Reading a Nanobody Interface on a Bacterial PIN Domain

A tryptophan on a helix is the most distinctive residue of this site: broad, aromatic, and flanked by a leucine on one side and, a little further along, by an arginine. It belongs to the PIN domain nuclease of a bacterial toxin-antitoxin system, the target here. The binder is a nanobody, a single antibody domain that reaches its target mainly through three loops, CDR1, CDR2 and CDR3. Everything said below about binding, structures and outcomes alike, is computed by structure prediction and not measured in a laboratory.

Target sequence: MKLLLDTQAFLWMQVSPERLGPKAIRLVQDPANELLLSSASSWEIAIKYAIDKLPLPEPPSKYVPDRMASSGVTALPIAHSHALHVADLPQHHRDPFDRLIIAQARMDRLTVLTADRTFDKYDVKVRWAA

Starting nanobody sequence: QVQLVESGGGLVQAGGTLKLSCAASGSLSGFLDLAWYRQAPGKQRELVASIFFDGRTNYADSVKGRFTISKDNAENTLYLRMNSLKPEDTAVYYCKASRLSSSGGLSYWGQGTQVTVSS

Folding the sequences together gives this model.
């Protein structure tokens, strides 16, 4: 399956992979699954790093691509249609990054890997990271 | 190297309250994932509570609503407030701090503090 990581799931894979639940570990280790990271997550990481809210050992422009490559994670670009689809989502989140990830998952029929139970309130397939 | 030292454990009656502290020798603001684990005799170490860099918390189902994790970056201390303690909460409690490195994650563990809840 195509598995869209939210930002927290991606960072957990890097910092504390043992925090993933046993089902999530099987999903991310299964070579039949494609792991995806949205540009929305890269943007969130870059912003939070720049305002000293997310410590990284090196700048995000090097760190994120290097860790994606090492973890077998493929880039998922944002199309205009993804961004515009956000307007059709119910108002369960205020976080624009999460809303864009949900919009992409709905339009591209991706399953989201997340620990955020609020994702279950949308019409999107969810697998639990923890 | 960062050292973590837990304190605040002890013997308490069921229904009681304890507050555990984990003092860090360095800045806590450099860690993405701060957590409390526990290990009861004959059992595997299990996650109790965690707090992520953005303030999001996660709790084991067995402690949800009773335990509260928090941190104080100025004091470089992680806390676990434990209310409504039960005999099944008896364990050695460990703090863990994890940060990113260029090759993955680096984790540091405390030595642990004993919590004993009498019935």
């Amino acid at each position: 399956m195509k598995l869209l990581l939210d930002t927290q799931a991606f960072l957990w894979m890097q910092v504390s992979p043992e925090r993933l639940g046993p089902k999530a570990i099987r999903l991310v280790q299964d070579p039949a699954n494609e792991l995806l990271l949205s540009s929305a997550s890269s943007w969130e990481i870059a912003i939070k790093y720049a305002i000293d809210k997310l410590p990284l050992p090196e700048p995000p422009s090097k760190y994120v691509p290097d860790r994606m490559a090492s973890s077998g994670v493929t880039a998922l670009p944002i199309a205009h249609s993804h961004a515009l689809h956000v307007a059709d989502l119910p108002q369960h989140h205020r976080d624009p990054f999460d809303r864009l990830i949900i919009a992409q998952a709905r339009m591209d029929r991706l399953t989201v890997l997340t620990a955020d139970r609020t994702f279950d309130k949308y019409d999107v397939k969810v697998r639990w990271a923890a | 190297q960062v050292q973590l030292v837990e304190s605040g454990g002890g013997l308490v009656q069921a229904g009681g309250t304890l507050k555990l502290s984990c003092a860090a020798s360095g800045s806590l603001s450099g860690f993405l994932d701060l957590a409390w684990y526990r290990q009861a005799p004959g059992k595997q170490r299990e996650l109790v509570a965690s707090i992520f860099f953005d303030g999001r918390t996660n709790y084991a189902d067995s402690v949800k609503g009773r335990f509260t994790i928090s941190k104080d970056n100025a004091e470089n201390t992680l806390y676990l407030r434990m209310n409504s303690l039960k005999p099944e909460d008896t364990a050695v409690y460990y703090c863990k701090a994890s940060r990113l490195s260029s090759s993955g994650g680096l984790s540091y563990w405390g030595q642990g503090t004993q919590v004993t809840v009498s019935s």

Residues are numbered sequentially along each chain, not by an antibody scheme. In the starting model, the binder's Phe52 rests against the target's Gln8, Leu11 and Trp12, while its neighbor Phe53 meets Leu11, Lys48 and Leu54. The binder's Leu32 touches Leu11, Leu54 and Pro55. Its Asp33 forms a salt bridge with the target's Arg19, to which the binder's Ser50 also hydrogen-bonds. From CDR3, Leu100 lies against the target's Gln14, Val15, Pro57 and Tyr63. This design is the first baseline. Each round tests substitutions on the current baseline, which changes only when a variant ranks higher.

Round 1. Q: What happens when CDR1 exchanges an acid for its neutral relative, D33Q, while CDR2 exchanges an aromatic for a branched aliphatic, F53I?
A: The pair ranks far lower, and the baseline stays. Before the change, the binder's Asp33 pairs with the target's Arg19 and hydrogen-bonds to Ser16, while Phe53 covers Leu11, Lys48 and Leu54. Afterwards the model finds no placement it can trust, so there are no new contacts to read. Loss of the negative charge facing Arg19 may contribute, but the two substitutions cannot be separated.

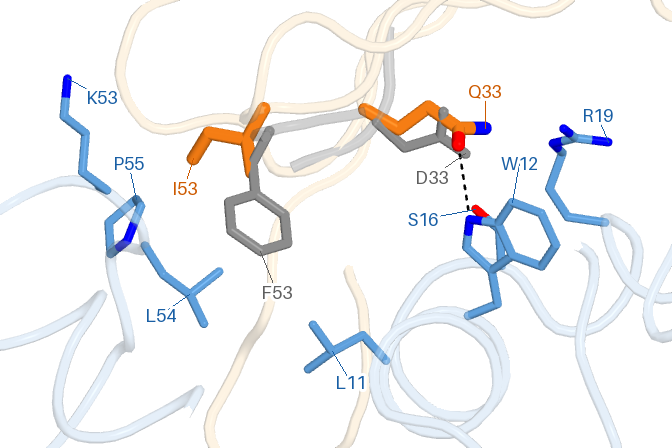
Close-up of F53I and D33Q, with the old side chains gray, the new ones orange and the target's residues blue, among them Trp12, Arg19 and Leu54. Each close-up shows one of several predicted models, with close polar atoms joined by dashes; a bond that most other predictions lack is treated as absent in the text.

Round 2. Q: Can CDR1 take a shorter aliphatic, L32V, together with one extra methyl group in CDR3, S98T?
A: This variant is a poorer predicted binder, so neither substitution is kept. Leu32 of the binder touches the target's Leu11, Leu54 and Pro55; Val32 meets Val15 and Leu54 instead. Thr98 gains a firmer contact with Val15 than Ser98 had. Elsewhere, the binder's Arg56 acquires salt bridges with the target's Asp6 and Asp98, yet Asp33 loses its hydrogen bond to Ser16 and Leu100 leaves Gln14 and Pro57. A plausible inference is that valine is too short to keep hold of Leu11.

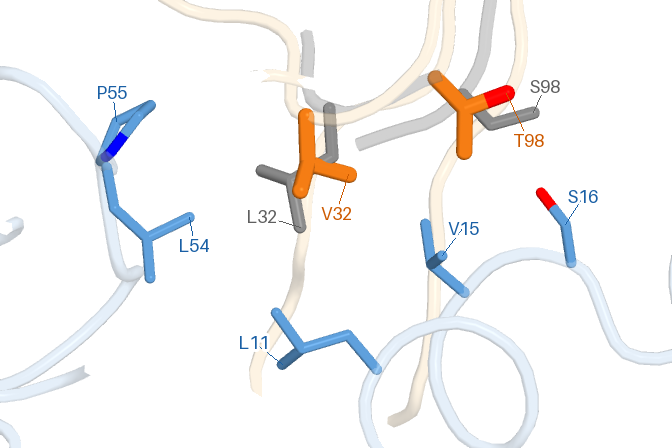
Close-up of L32V and S98T, with the target's Leu11, Val15, Ser16, Leu54 and Pro55 drawn.

Round 3. Q: How does the model respond to D33S in CDR1, which removes a charge, and S98R in CDR3, which adds one of the opposite sign?
A: It scores far below the baseline, which is unchanged. Asp33 starts out bonded to the target's Ser16 and Arg19, and Ser98 only grazes Val15 and Ser16. With both replaced, the predicted placement is again unreliable. Charge offers a likely reason: the binder gives up its acid near Arg19 and gains a second positive group in the same neighborhood.

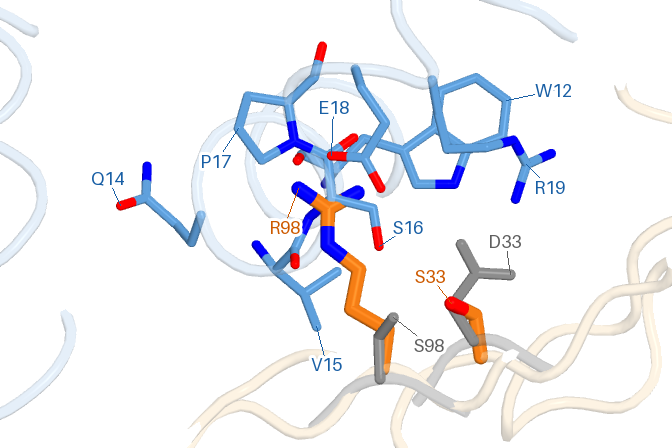
Close-up of S98R and D33S, the variant laid onto the earlier design's pose, with target residues including Val15, Glu18 and Arg19.

Round 4. Q: What follows from S50V in CDR2, polar to greasy, combined with G104Q in CDR3, which gives a bare glycine position a long amide?
A: The calculation strongly disfavors the pair, and the baseline holds. Ser50 of the binder hydrogen-bonds to the target's Arg19; Val50 merely brushes it. Gln104 keeps a light touch on Gln14 but no longer reaches Tyr63 or Arg67. The whole pose shifts, and Leu32 and Asp33 lose contacts as well. Valine's side chain cannot hydrogen-bond, which probably matters beside Arg19, though G104Q may share the blame.

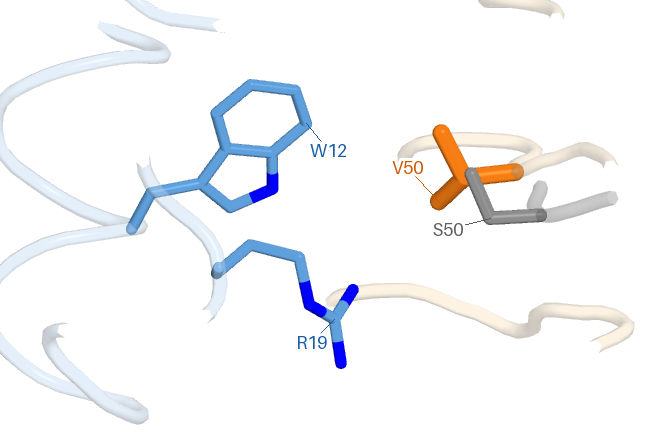
Close-up of S50V, with the target's Trp12 and Arg19 drawn.

Round 5. Q: Does the site accept G30S in CDR1 along with F52L in CDR2, an aromatic ring traded for a smaller aliphatic side chain?
A: The result ranks lower, and both substitutions are set aside. Residue 30 of the binder makes the same faint contact with the target's Pro55 before and after. At position 52, phenylalanine covers Gln8, Leu11 and Trp12, whereas leucine keeps Gln8 and Trp12 but drops Leu11. The smaller, non-aromatic side chain probably fills this patch less completely.

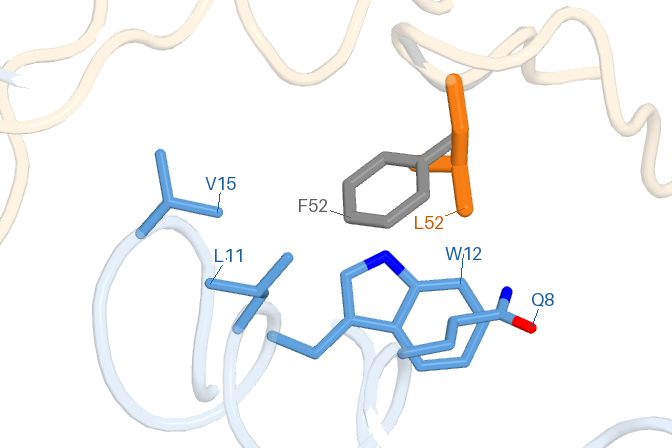
Close-up of F52L, with the target's Gln8, Leu11, Trp12 and Val15 drawn.

Round 6. Q: What if G30S is paired instead with S101E, which places a negative charge in CDR3?
A: This combination ranks higher and becomes the new baseline, carrying Ser30 and Glu101 forward. The direct contacts hardly change: residue 30 still grazes the target's Pro55, and residue 101 still lies lightly near Pro57 and Tyr63. Further away, the binder's Arg56 gains a salt bridge with Asp98 but stops resting against Gln8. Leu32 leaves Pro55, Asp33 loses its bond to Ser16, and the binder's Asp54 comes near the like-charged Glu44. These contacts do not explain the gain. Since G30S is present here too, it is unlikely to be what held back the previous round.

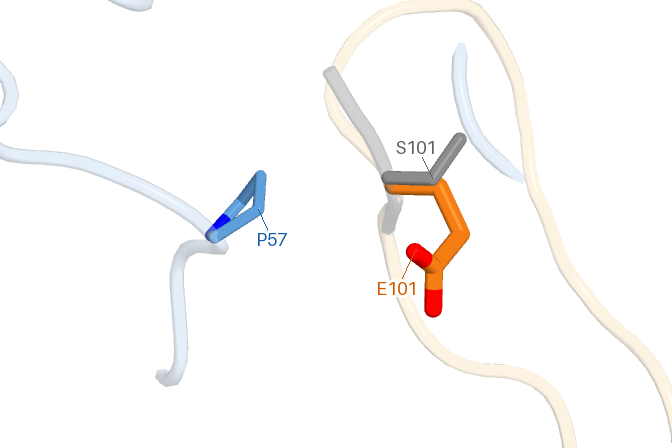
Close-up of S101E, with the target's Pro57 drawn.

Round 7. Q: Within CDR2, what do F53Y, which adds a hydroxyl to an aromatic ring, and R56K, which swaps one positive side chain for another, do together?
A: The pair is a better predicted binder, so Tyr53 and Lys56 join the baseline. Phe53 touches the target's Leu11, Lys48 and Leu54; Tyr53 gives up Leu11 and takes in Lys53. Meanwhile Arg56 has salt bridges with Asp6 and Asp98 and a hydrogen bond to Gln8, and Lys56 retains only loose contact with Gln8 and Asp98. The improvement therefore arrives despite lost polar bonds. One reading is that tyrosine, both aromatic and polar, suits a surface that mixes lysines with leucine.

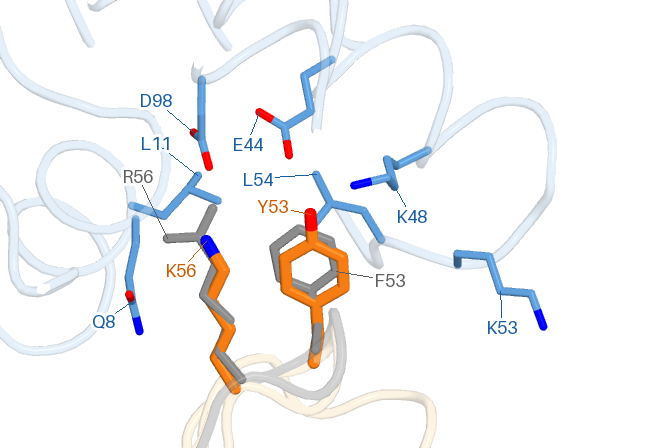
Close-up of F53Y and R56K, with target residues including Lys48, Lys53, Leu54 and Asp98.

Round 8. Q: Can S29I in CDR1, polar to aliphatic, be combined with F52V in CDR2, aromatic to small aliphatic?
A: The variant falls far below the baseline, which does not move. Ser29 had only a marginal contact with the target's Pro55, while Phe52 covered Gln8, Leu11 and Trp12. The model offers no dependable pose for the new pair. Valine has no ring and much less surface to set against Trp12 and its neighbors, a likely factor, although S29I has not been tested apart from it.

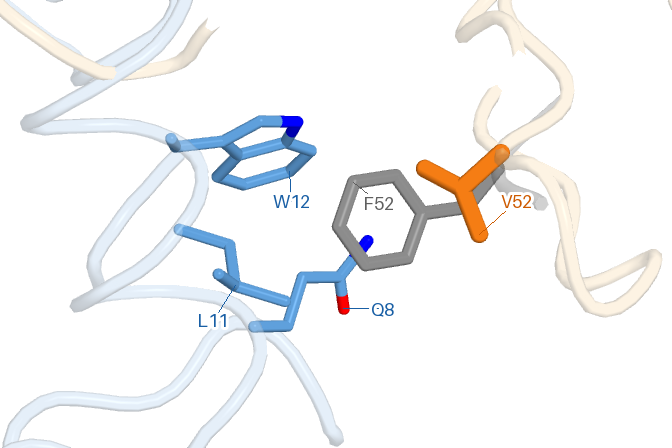
Close-up of F52V, the variant laid onto the earlier design's pose, with the target's Gln8, Leu11 and Trp12 drawn.

Round 9. Q: What is the effect of L32I in CDR1, a change of aliphatic shape, with S98Y in CDR3, small and polar to large and aromatic?
A: The calculation favors it, and Ile32 and Tyr98 enter the baseline. In the preceding model Leu32 meets the target's Leu11 and Val15; Ile32 keeps both and adds Leu54. Ser98 made only slight contact with Val15 and Ser16, but Tyr98 lies firmly against Val15 and Arg19. Tyr53 also gains Pro55. In exchange, Leu100 leaves Pro57, and a backbone-to-backbone hydrogen bond between the binder's Gly105 and the target's Gln14 disappears. The larger aromatic surface at position 98 probably helps, but L32I arrives with it and may deserve part of the credit.

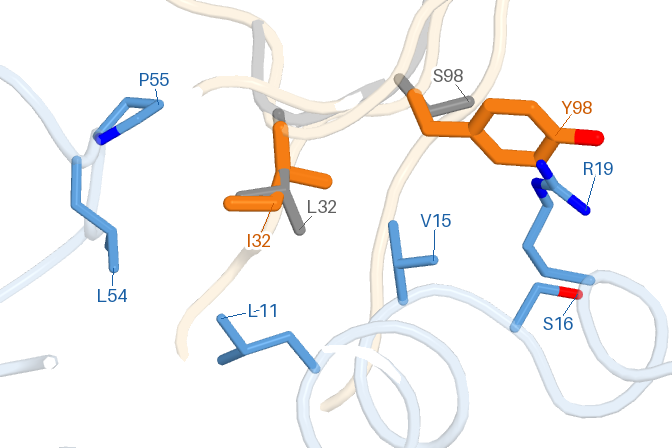
Close-up of L32I and S98Y, with target residues including Leu11, Val15, Arg19 and Leu54.

Round 10. Q: Suppose CDR3 returns to serine at one position, E101S, and gains a large aromatic at another, G105Y. Does the complex benefit?
A: No; the pair is predicted to destabilize the complex, and the baseline is retained. Residue 101 sits lightly near the target's Pro57 and Tyr63 in either form. Tyr105 gains contact with Val15 and Glu18, and Tyr98 also reaches Glu18. However, the binder's Ile32 loses Leu11, Val15 and Leu54 altogether. Bulk at a former glycine may disturb the fit around Ile32, though removing Glu101 could also count.

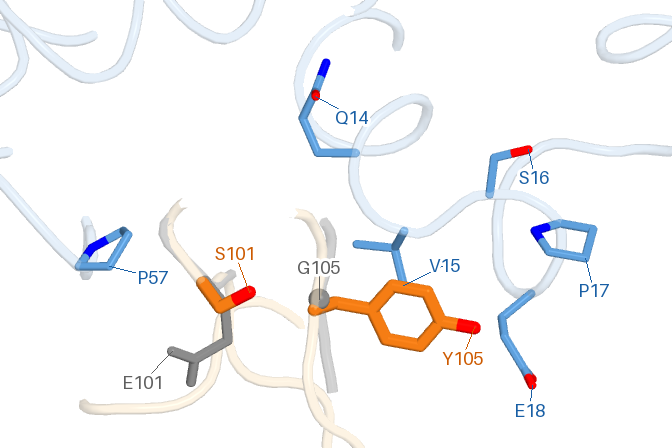
Close-up of G105Y and E101S, with target residues including Val15, Glu18 and Pro57.

Round 11. Q: What if Y53F takes the hydroxyl back out of CDR2 while G105S puts a small polar side chain into CDR3?
A: This version scores below the baseline, so Tyr53 and Gly105 remain. Phe53 still covers the target's Lys48, Lys53 and Leu54 but releases Pro55. Ser105 hydrogen-bonds through its side chain to the backbone of Val15 and rests against that residue, while Ile32 loses Leu11 and Val15. Removing the polar hydroxyl may weaken the match to the lysines, an idea consistent with round 7, but G105S is an equally open suspect.

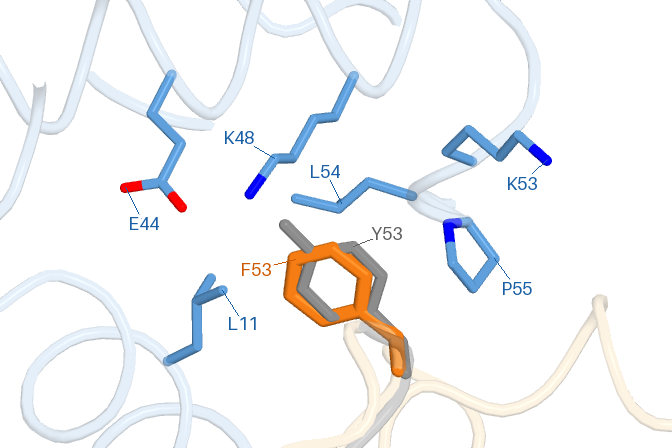
Close-up of Y53F, with target residues including Lys48, Lys53, Leu54 and Pro55.

Round 12. Q: Can the aromatic at position 52 carry a hydroxyl, F52Y, while CDR3 takes a ring in place of an aliphatic, L106F?
A: The pair ranks far lower, leaving the baseline as it was. The predicted pose is a different one: Tyr52 abandons the target's Gln8, Leu11 and Trp12 for Pro55, Leu56 and Pro57. Leu106 had skimmed Val15, but Phe106 has no lasting contact with the target. An added polar group at 52 or added size at 106 could be responsible, and the contacts cannot say which.

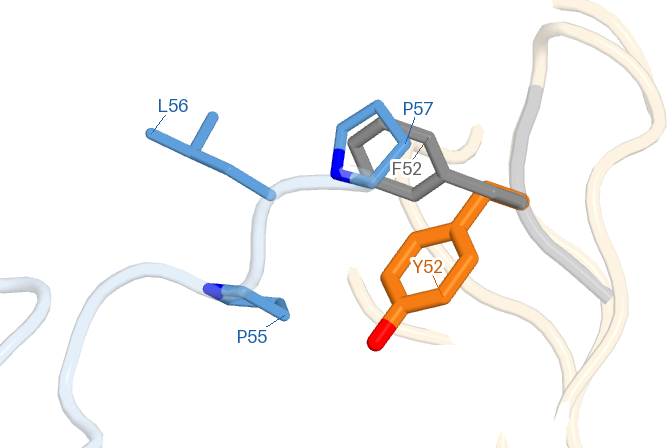
Close-up of F52Y, the old binder laid onto the new pose, with the target's Pro55, Leu56 and Pro57 drawn.

Round 13. Q: How does the site receive S50K in CDR2, small and neutral to long and positive, with L106Y in CDR3?
A: It is disfavored by a wide margin, and the baseline stands. Ser50's hydrogen bond to the target's Arg19 is gone, and neither Lys50 nor Tyr106 holds a stable contact in the altered pose. Lysine would place a positive charge near the positive Arg19, a probable source of trouble, with the larger residue at 106 as a possible second.

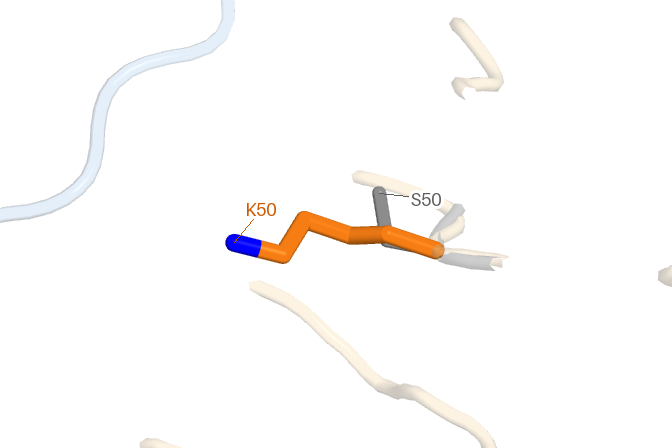
Close-up of S50K, the old binder laid onto the new pose, with no target residue close enough to be drawn.

Round 14. Q: What happens when two acids become valine at once, D33V in CDR1 and E101V in CDR3?
A: The variant is a much poorer predicted binder, and both acids stay in the baseline. Asp33 forms a salt bridge with the target's Arg19; Val33 turns to Trp12 instead. Residue 101 keeps its light contact with Pro57 and Tyr63. Ser50 loses its hydrogen bond to Arg19, although the binder's Tyr37 gains one. Ile32 also drops Leu11. Losing the charge that pairs with Arg19 is the likeliest reason, but E101V is not excluded.

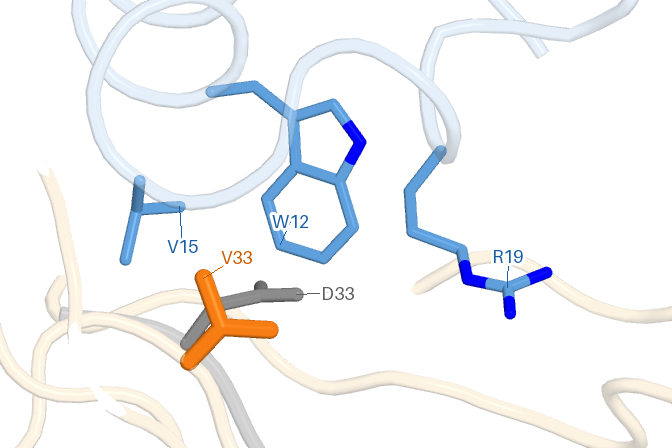
Close-up of D33V, with the target's Trp12, Val15 and Arg19 drawn.

Round 15. Q: Does I32V, one carbon shorter in CDR1, work alongside G105S in CDR3?
A: It ranks lower, and the baseline is unchanged. Ile32 touches the target's Leu11, Val15 and Leu54; Val32 trades Leu11 for Pro55. Ser105 again bonds to the backbone of Val15 and rests against it. Several contacts appear elsewhere, including Asp33 to Ser16 and Tyr98 to Glu18, so extra contacts alone do not secure a better rank. As in round 2, valine's shorter side chain may be what loses Leu11.

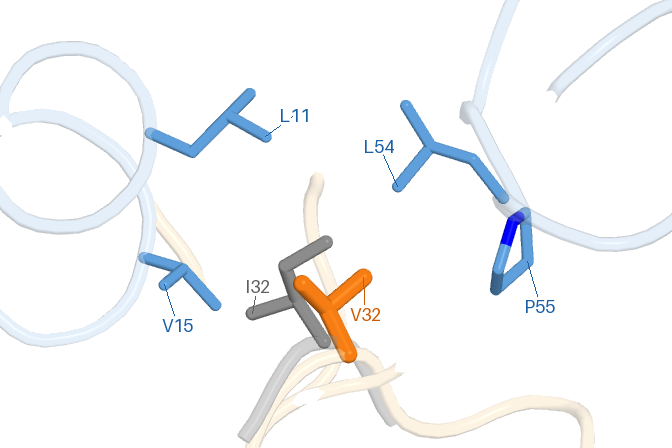
Close-up of I32V, with the target's Leu11, Val15, Leu54 and Pro55 drawn.

The overall best is therefore the baseline set in round 9, which combines G30S, L32I, F53Y, R56K, S98Y and S101E. It ranks far above the starting design, and its interface is predicted with confidence.

Final nanobody sequence: QVQLVESGGGLVQAGGTLKLSCAASGSLSSFIDLAWYRQAPGKQRELVASIFYDGKTNYADSVKGRFTISKDNAENTLYLRMNSLKPEDTAVYYCKAYRLESSGGLSYWGQGTQVTVSS

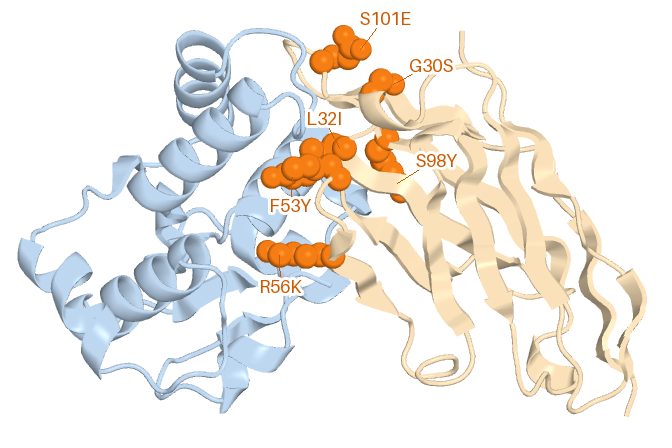
The whole final complex, with the target pale blue, the binder pale orange, and the side chains that differ from the start as orange spheres.

What does this target want from a binder? The predictions favor an aromatic at position 52, set against the target's Gln8, Leu11 and Trp12. Phenylalanine is the best choice tried; leucine, valine and tyrosine all appear in lower-ranked pairs. Beside it, tyrosine at 53 suits the patch formed by Lys48, Lys53, Leu54 and Pro55. Isoleucine at 32 fits among Leu11, Val15 and Leu54, while valine there twice accompanies a loss of Leu11.

The target's Arg19 appears to call for an acid at 33 and a small hydrogen-bonding residue at 50. Every uncharged replacement of Asp33, and both valine and lysine at 50, belong to variants that rank far lower. Tyrosine at 98 covers Val15 and Arg19 and is favored over serine in its pairing, whereas threonine and arginine appear only in losing pairs. Leu100, against Gln14, Val15 and Tyr63, and Ser102, hydrogen-bonded to Glu58, complete the CDR3 contacts but are never varied.

The predictions advise against side chains at glycine 105 and larger aromatics at 106, with the caution that each was tested only in company. Glu101 belongs to a favored pair for reasons its contacts do not reveal. Two like-charged approaches also remain untested: the binder's Asp54 near the target's Glu44, and the binder's Lys64 near Arg117.